Q: The target is a DUF448 domain-containing protein from Poribacteria bacterium.

Target sequence: MAAMPIRTCIGCRGKFPKKDLLRFVRDAAGSLQTDPTGKLPGRGAYVCQSQACINVTFKSQKINNHLRSNLSRQVIDSFKQELLSLVSHGNVKGV

Starting antibody Fv, with heavy (HC) and light (LC) chains each numbered sequentially: VH: QVQLQQSGAELMKPGASVKISCKATGYTFTSYFIAWVKQRPGHGLEWIGEIYIKDGLTNYNEKFKGKATFTADTSSNTAYMQLSSLTSEDSAVYYCARLSIPTFAMDYWGQGTTLTVSS VL: DIQMTQTTSSLSASLGDRVTISCRASQDIDDYLNWYQQKPDGTVKLLIYYTDNLQSGVPSRFSGSGSGTDYSLTISNLEQEDIATYFCQQKYDYPWTFGGGTKLEIK

Predicted starting complex, target first:
Amino acid sequence: MAAMPIRTCIGCRGKFPKKDLLRFVRDAAGSLQTDPTGKLPGRGAYVCQSQACINVTFKSQKINNHLRSNLSRQVIDSFKQELLSLVSHGNVKGV
Amino acid sequence: QVQLQQSGAELMKPGASVKISCKATGYTFTSYFIAWVKQRPGHGLEWIGEIYIKDGLTNYNEKFKGKATFTADTSSNTAYMQLSSLTSEDSAVYYCARLSIPTFAMDYWGQGTTLTVSS
Amino acid sequence: DIQMTQTTSSLSASLGDRVTISCRASQDIDDYLNWYQQKPDGTVKLLIYYTDNLQSGVPSRFSGSGSGTDYSLTISNLEQEDIATYFCQQKYDYPWTFGGGTKLEIK
């Protein structure tokens, strides 16, 4: 493979190989969902699979600017907890 | 305990190349970036760039592209920075540091390596 | 590039004082601001990350604050070991850039 796709983590703002990041998108119902395969349509963002990056990403309503959305605080907080749960059951290392 | 141990001071002539090492202990080397920082009096601290050890992904400050090259050896837990075509402007103290995702910061630094380039 | 300015290059204070070191960014950096301490022997330590989070092992007399373009490091109850140069750093956008440093001396 000649080139590795690179994406910016929306939390820590570092550049990573796409495969090391979790993608999420705004779904058709106007909420958020994870996109582990990267195939879902729509505007999305990438975040490191770490609690710190997830916490920073969803600390404020600024995620709406990145997704061009108007999600409520309740929706953002619910999805934040979903991601934190995923990371606690996943393969996060070095933290 | 996390520790980054750098190679010793270097005295070099213009036009030469030098390779500074940074040996990591006390953590999983492949799970972090190693960043490199230049410090000169009157120019402050400059971020040279970083390498993600897991995949070898490098991000260079544009100012140092062509000057600095990062590599790593995971068998010895050692990161390297090579500086090429040395000039007196390269005389500085050089640091390596671990870049931690949880802190968004360079959370542990090496002791520094002094490079003197003179003719 | 985002420029980081520490207008005070040198500062003298007495033991026990409260000291505030300022750092200003050339644009909004959304709290992506770190503070580092460099001792006279060259040893560098992370003090504060993401504006106001204290790094493990750093005394609680250190604190950070700020938002937007204006950030501060505060040292309460100054101790002899706090003789150092303090640098801010933004991690909002590449290249990561540092302030010029503020050298703190005990008078």

A: All structures and binding effects here are computed predictions, not laboratory measurements.

Q: What does HC Y32→N + LC Y32→E do?

A: Predicted binding is much weaker, and the mutant has no reliable pose. In the baseline, HC Y32 makes no steady contact, whereas LC Y32 lies against target G11, C12, R13 and V56 and hydrogen-bonds to the G11 backbone. Losing that ring is the likelier cause, though the mutations are not separated.

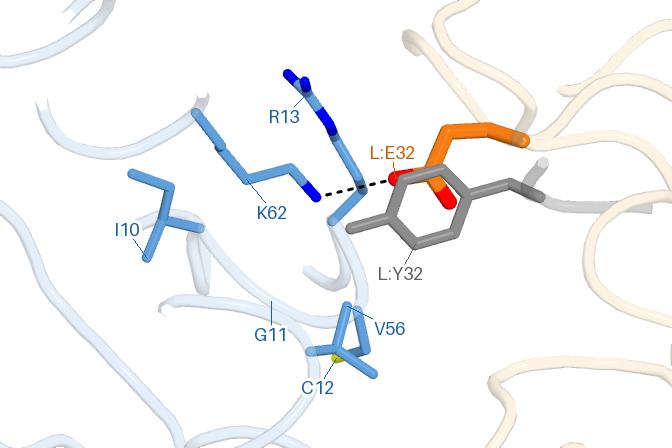
LC Y32→E near target G11, C12, R13 and V56, with the old side chain gray, the new one orange and target residues blue. Only one of the repeated predictions is pictured each time, with dashes for its possible hydrogen bonds; some don't hold up in repeat predictions, and the text doesn't count them.

Q: What about HC K54→G + HC L57→D?

A: This pair is predicted to diminish binding sharply, leaving the complex uncertain. Glycine cannot keep the salt bridge from HC K54 to target D20. Aspartate puts a charge where HC L57 rests on target I6, F16 and P17, a nonpolar patch that probably suits leucine better.

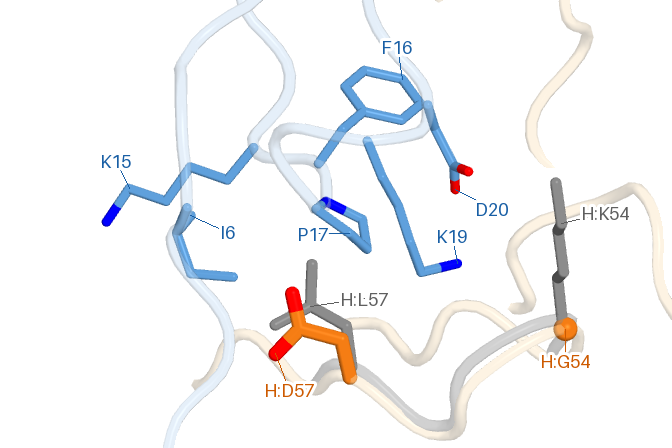
HC K54→G + HC L57→D overlaid on the baseline pose, near target I6, F16, P17 and D20.

Q: How does HC D55→Y + HC A105→L fare?

A: The predicted effect is positive, and this becomes the baseline. HC D55 forms a salt bridge with target K19 but sits near the like-charged D20. Tyrosine spreads over target M4, P17, K19 and D20 and hydrogen-bonds to D20. That coverage may outweigh the lost salt bridges, including the one from HC K54. HC 105 makes no steady contact either way, but could contribute indirectly.

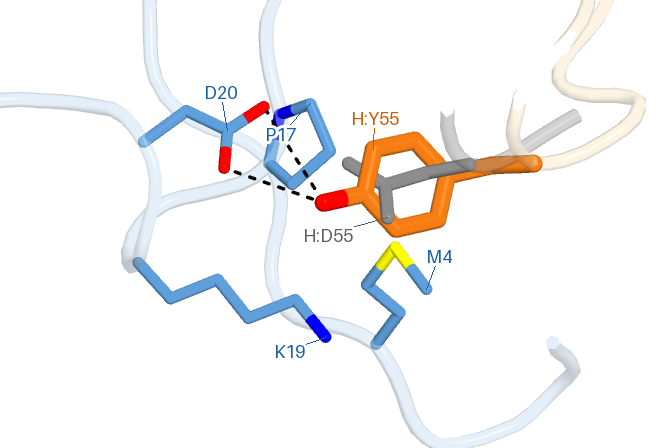
HC D55→Y beside target M4, P17, K19 and D20.

Q: And HC P102→L + LC K91→G?

A: The predicted effect is strongly negative, with no dependable placement on the target. The backbone of HC P102 hydrogen-bonds to target S50 in the baseline, while LC K91 only grazes target C12 and R13. Removing a proline and adding a glycine might loosen the binding loops, but the contacts do not settle it.

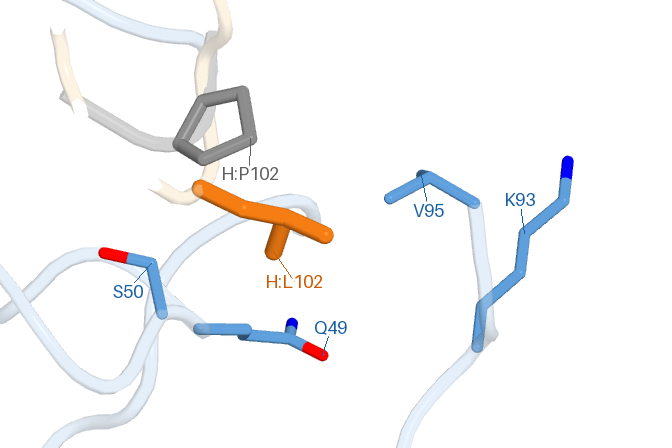
HC P102→L near target Q49, S50 and K93.

Q: What happens with HC Y55→S + LC Y94→T?

A: Predicted binding is far weaker, and the pose is unresolved. HC Y55 covers the target patch around P17, while LC Y94 lies against target G14 and K15 and hydrogen-bonds to the K15 backbone. Serine and threonine keep a hydroxyl but probably lack the reach to replace these rings.

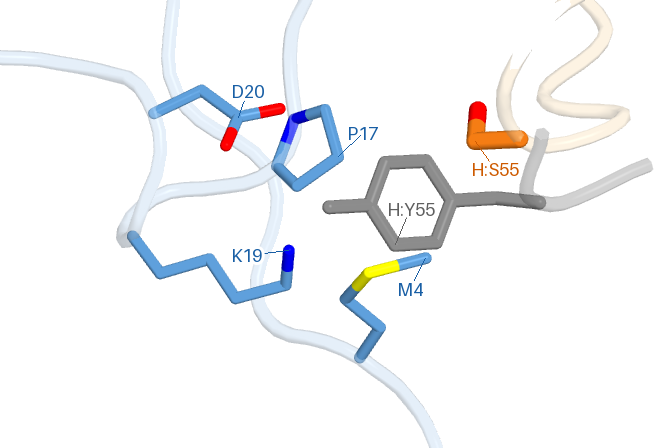
HC Y55→S beside target M4, P17, K19 and D20.

Q: What comes of HC T103→L + LC Y92→D?

A: They are predicted to boost binding, and both enter the baseline. HC T103 only brushes target C12 and A52, whereas leucine settles against A52. LC D92 keeps the backbone hydrogen bond to target R13 and replaces ring packing with salt bridges to R13 and K62, although LC D30 loses its own bridge to K62. Both fit chemically: a nonpolar group against the helix, and an acid between basic residues.

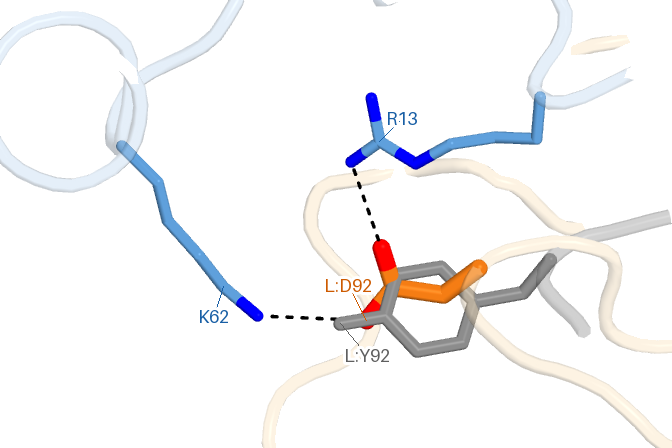
LC Y92→D beside target R13 and K62.

Q: Where does HC Y52→R + LC Y94→F lead?

A: To much weaker predicted binding, without a trustworthy pose. In the baseline, HC Y52 contacts target P17 and LC Y94 contacts target K15. Arginine brings a charge to a largely nonpolar spot, and phenylalanine lacks tyrosine's hydroxyl. Either could matter.

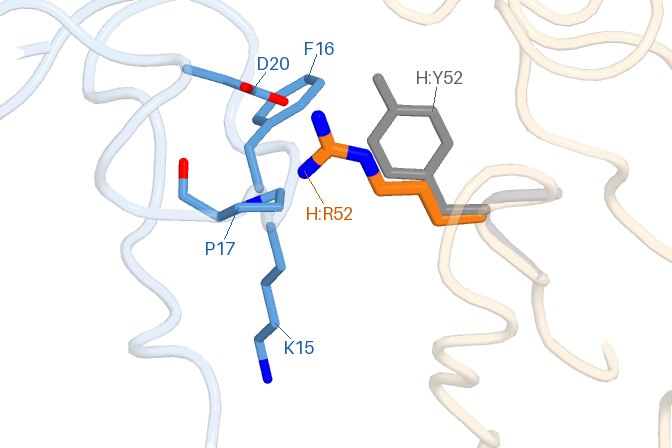
HC Y52→R overlaid on the baseline pose, near target K15, F16, P17 and D20.

Q: How about HC L103→T + HC F104→M?

A: The predicted effect is negative. Back as threonine, HC 103 gives up its packing on target A52 and merely skims the surface. Methionine at HC 104 still meets target C12, G14 and F16, but a flexible chain may fill that space less well than a flat ring.

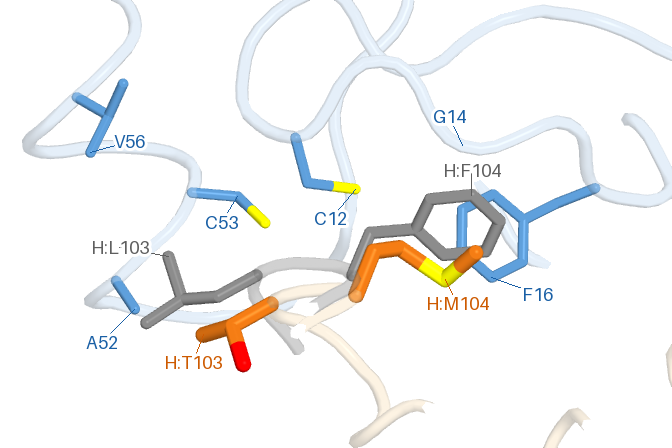
HC L103→T + HC F104→M among target C12, G14, F16 and A52.

Q: What does HC P102→I + LC Y50→L change?

A: Predicted binding is about the same, so the baseline stays. HC 102 trades target S50 and A52 for K93, and leucine at LC 50 keeps the tyrosine's contact with target V56. Proline therefore looks dispensable, at least in this pairing, and an aliphatic side chain seems adequate against V56.

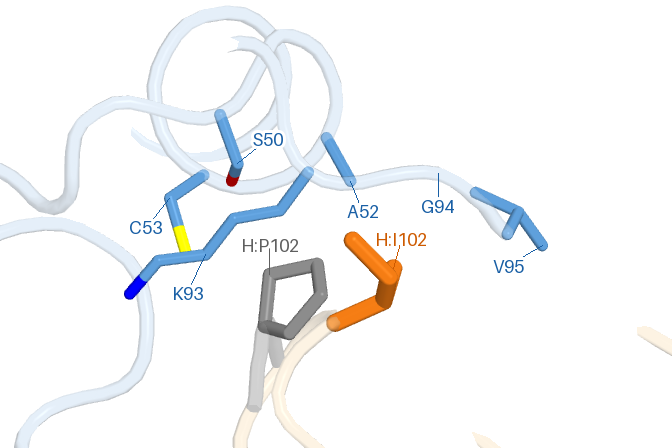
HC P102→I near target S50, A52 and K93.

Q: And HC I53→L + LC Y94→F?

A: This mutant is predicted to diminish binding. HC 53 has no steady target contact before or after, while LC 94 loses its contact with target K15. Both mutants carrying LC F94 fall behind, hinting that a polar tip helps here, though each has a second mutation.

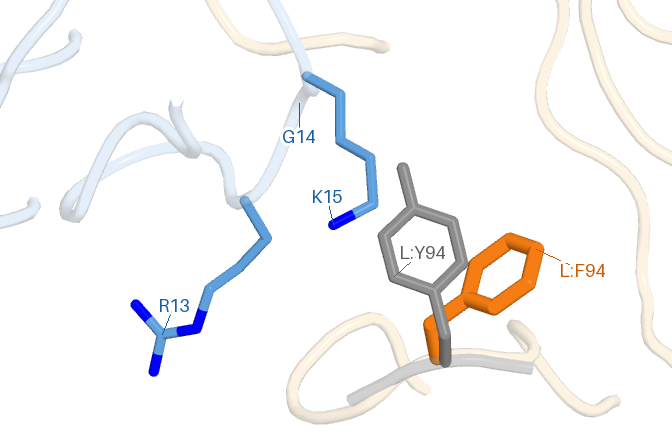
LC Y94→F beside target R13, G14 and K15.

Q: What is the result of HC F33→Y + LC Y94→R?

A: Predicted binding is stronger, and the pair is carried forward. HC 33 exchanges packing on target F16 for a hydrogen bond to the K15 backbone, while HC Y52 shifts from target P17 to F16. LC R94 still lies along target K15 and adds a hydrogen bond to the R13 backbone. These backbone bonds may offset placing arginine near the positive K15, but neither mutation can be credited alone.

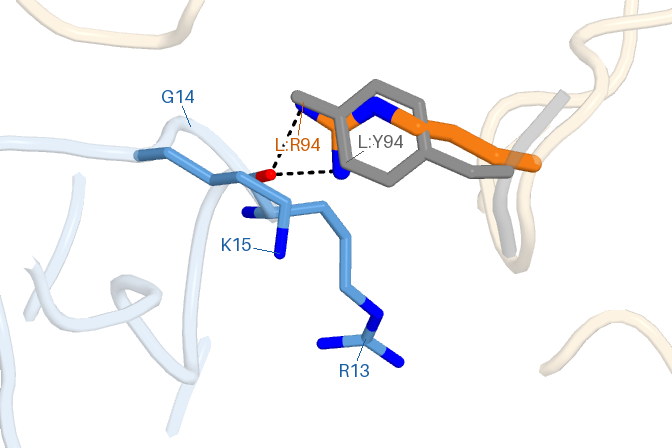
LC Y94→R beside target R13, G14 and K15.

Q: How does HC L103→I + LC Y50→T compare?

A: Its predicted effect is negative. Isoleucine keeps leucine's contacts with target A52 and C53, but threonine at LC 50 no longer reaches target V56. Since the mutant with LC L50 keeps that contact and holds level, lost coverage of V56 is a plausible cause.

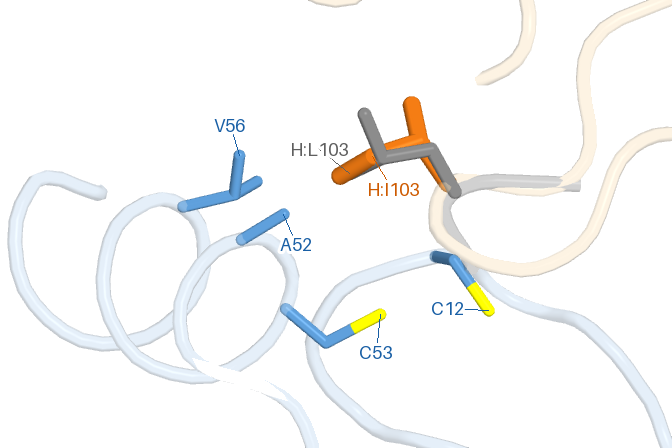
HC L103→I near target A52, C53 and V56.

Q: What about HC F104→Y + LC D28→E?

A: Predicted binding is weaker. HC Y104 still touches target C12, G14 and F16, though its hydroxyl may be unwelcome there. LC E28 loses the backbone hydrogen bond to target K62. Nearby, LC D30 lets go of target S60 and Q61 while regaining a salt bridge to K62, and LC Y32 loses a hydrogen bond to target R13. Even an edit that preserves charge may rearrange a loop.

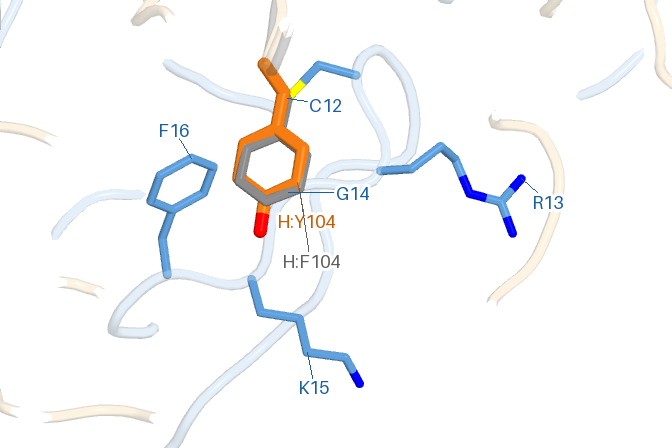
HC F104→Y beside target C12, G14 and F16.

Q: What follows from HC L103→D + LC D52→G?

A: They are predicted to diminish binding greatly. Aspartate at HC 103 hydrogen-bonds to target S50 but abandons A52 and C53, and neighboring HC P102 also leaves A52. LC 52 loses only a glancing contact with target K59. The likelier problem is a charge replacing nonpolar packing on the helix.

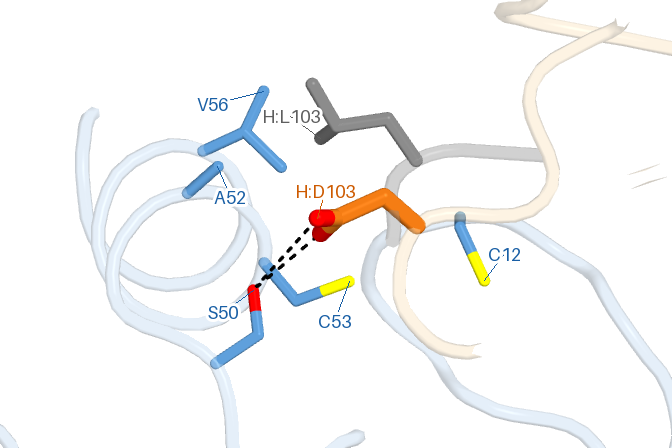
HC L103→D near target S50, A52 and C53.

Q: And HC I101→V + LC D52→S?

A: The predicted effect is roughly neutral, and the baseline is unchanged. The shorter valine loses contact with target F16, and serine drops the faint touch on target K59. Neither contact seems essential, perhaps because HC Y52 and HC F104 also cover F16 in the baseline.

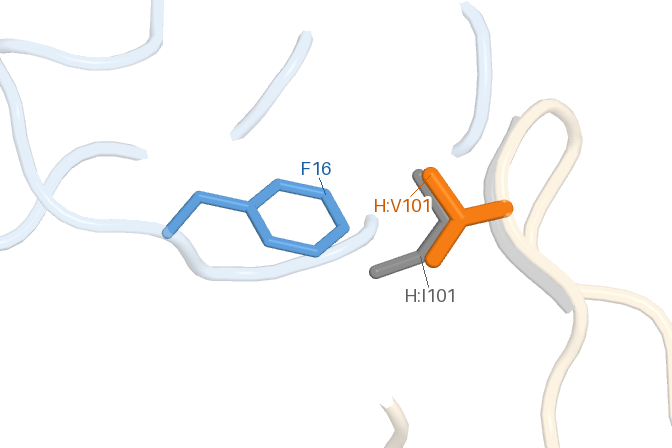
HC I101→V beside target F16.

Q: Which design is best overall?

A: The one carrying HC F33→Y + HC D55→Y + HC T103→L + HC A105→L + LC Y92→D + LC Y94→R. Its predicted binding is far stronger than the starting design's, and its modelled interface is confident.

Final sequence: VH: QVQLQQSGAELMKPGASVKISCKATGYTFTSYYIAWVKQRPGHGLEWIGEIYIKYGLTNYNEKFKGKATFTADTSSNTAYMQLSSLTSEDSAVYYCARLSIPLFLMDYWGQGTTLTVSS VL: DIQMTQTTSSLSASLGDRVTISCRASQDIDDYLNWYQQKPDGTVKLLIYYTDNLQSGVPSRFSGSGSGTDYSLTISNLEQEDIATYFCQQKDDRPWTFGGGTKLEIK

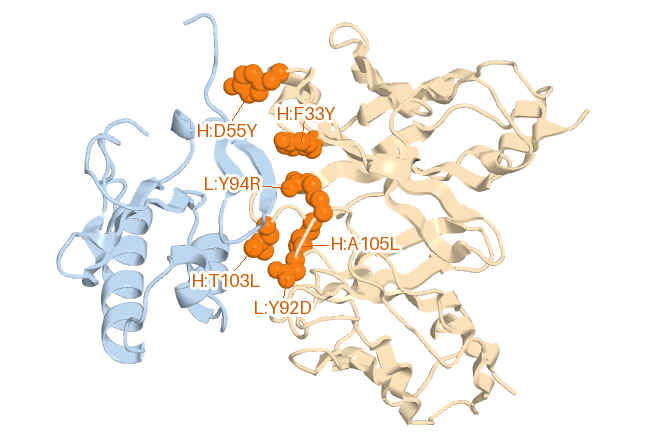
The whole final complex, with the target pale blue, the binder pale orange and side chains that differ from the start as orange spheres.

Q: What does this target want from a binder?

A: The predictions favor nonpolar coverage of two target surfaces. Along the strand, HC Y52 and HC F104 meet F16, HC Y55 meets P17, and HC L57 meets nearby I6. On the helix, HC L103 covers A52 and C53, while tyrosine or leucine at LC 50 covers V56.

They also favor side chains that reach the target's exposed backbone: LC Y32 to I10 and G11, HC Y33 to K15, and LC R94 to R13. Acidic residues suit the basic area, with LC D92 bridging target R13 and K62, and LC D28 and LC D30 holding the target's S60–K62 loop.

Mutants fare worse in the predictions when they put charges at HC 52, HC 57, HC 103 or LC 32, small polar residues at HC 55, LC 50 or LC 94, phenylalanine at LC 94, or methionine or tyrosine at HC 104. HC 101 and LC 52 look more forgiving. Because the mutations all come in pairs, each preference for a single position remains an inference.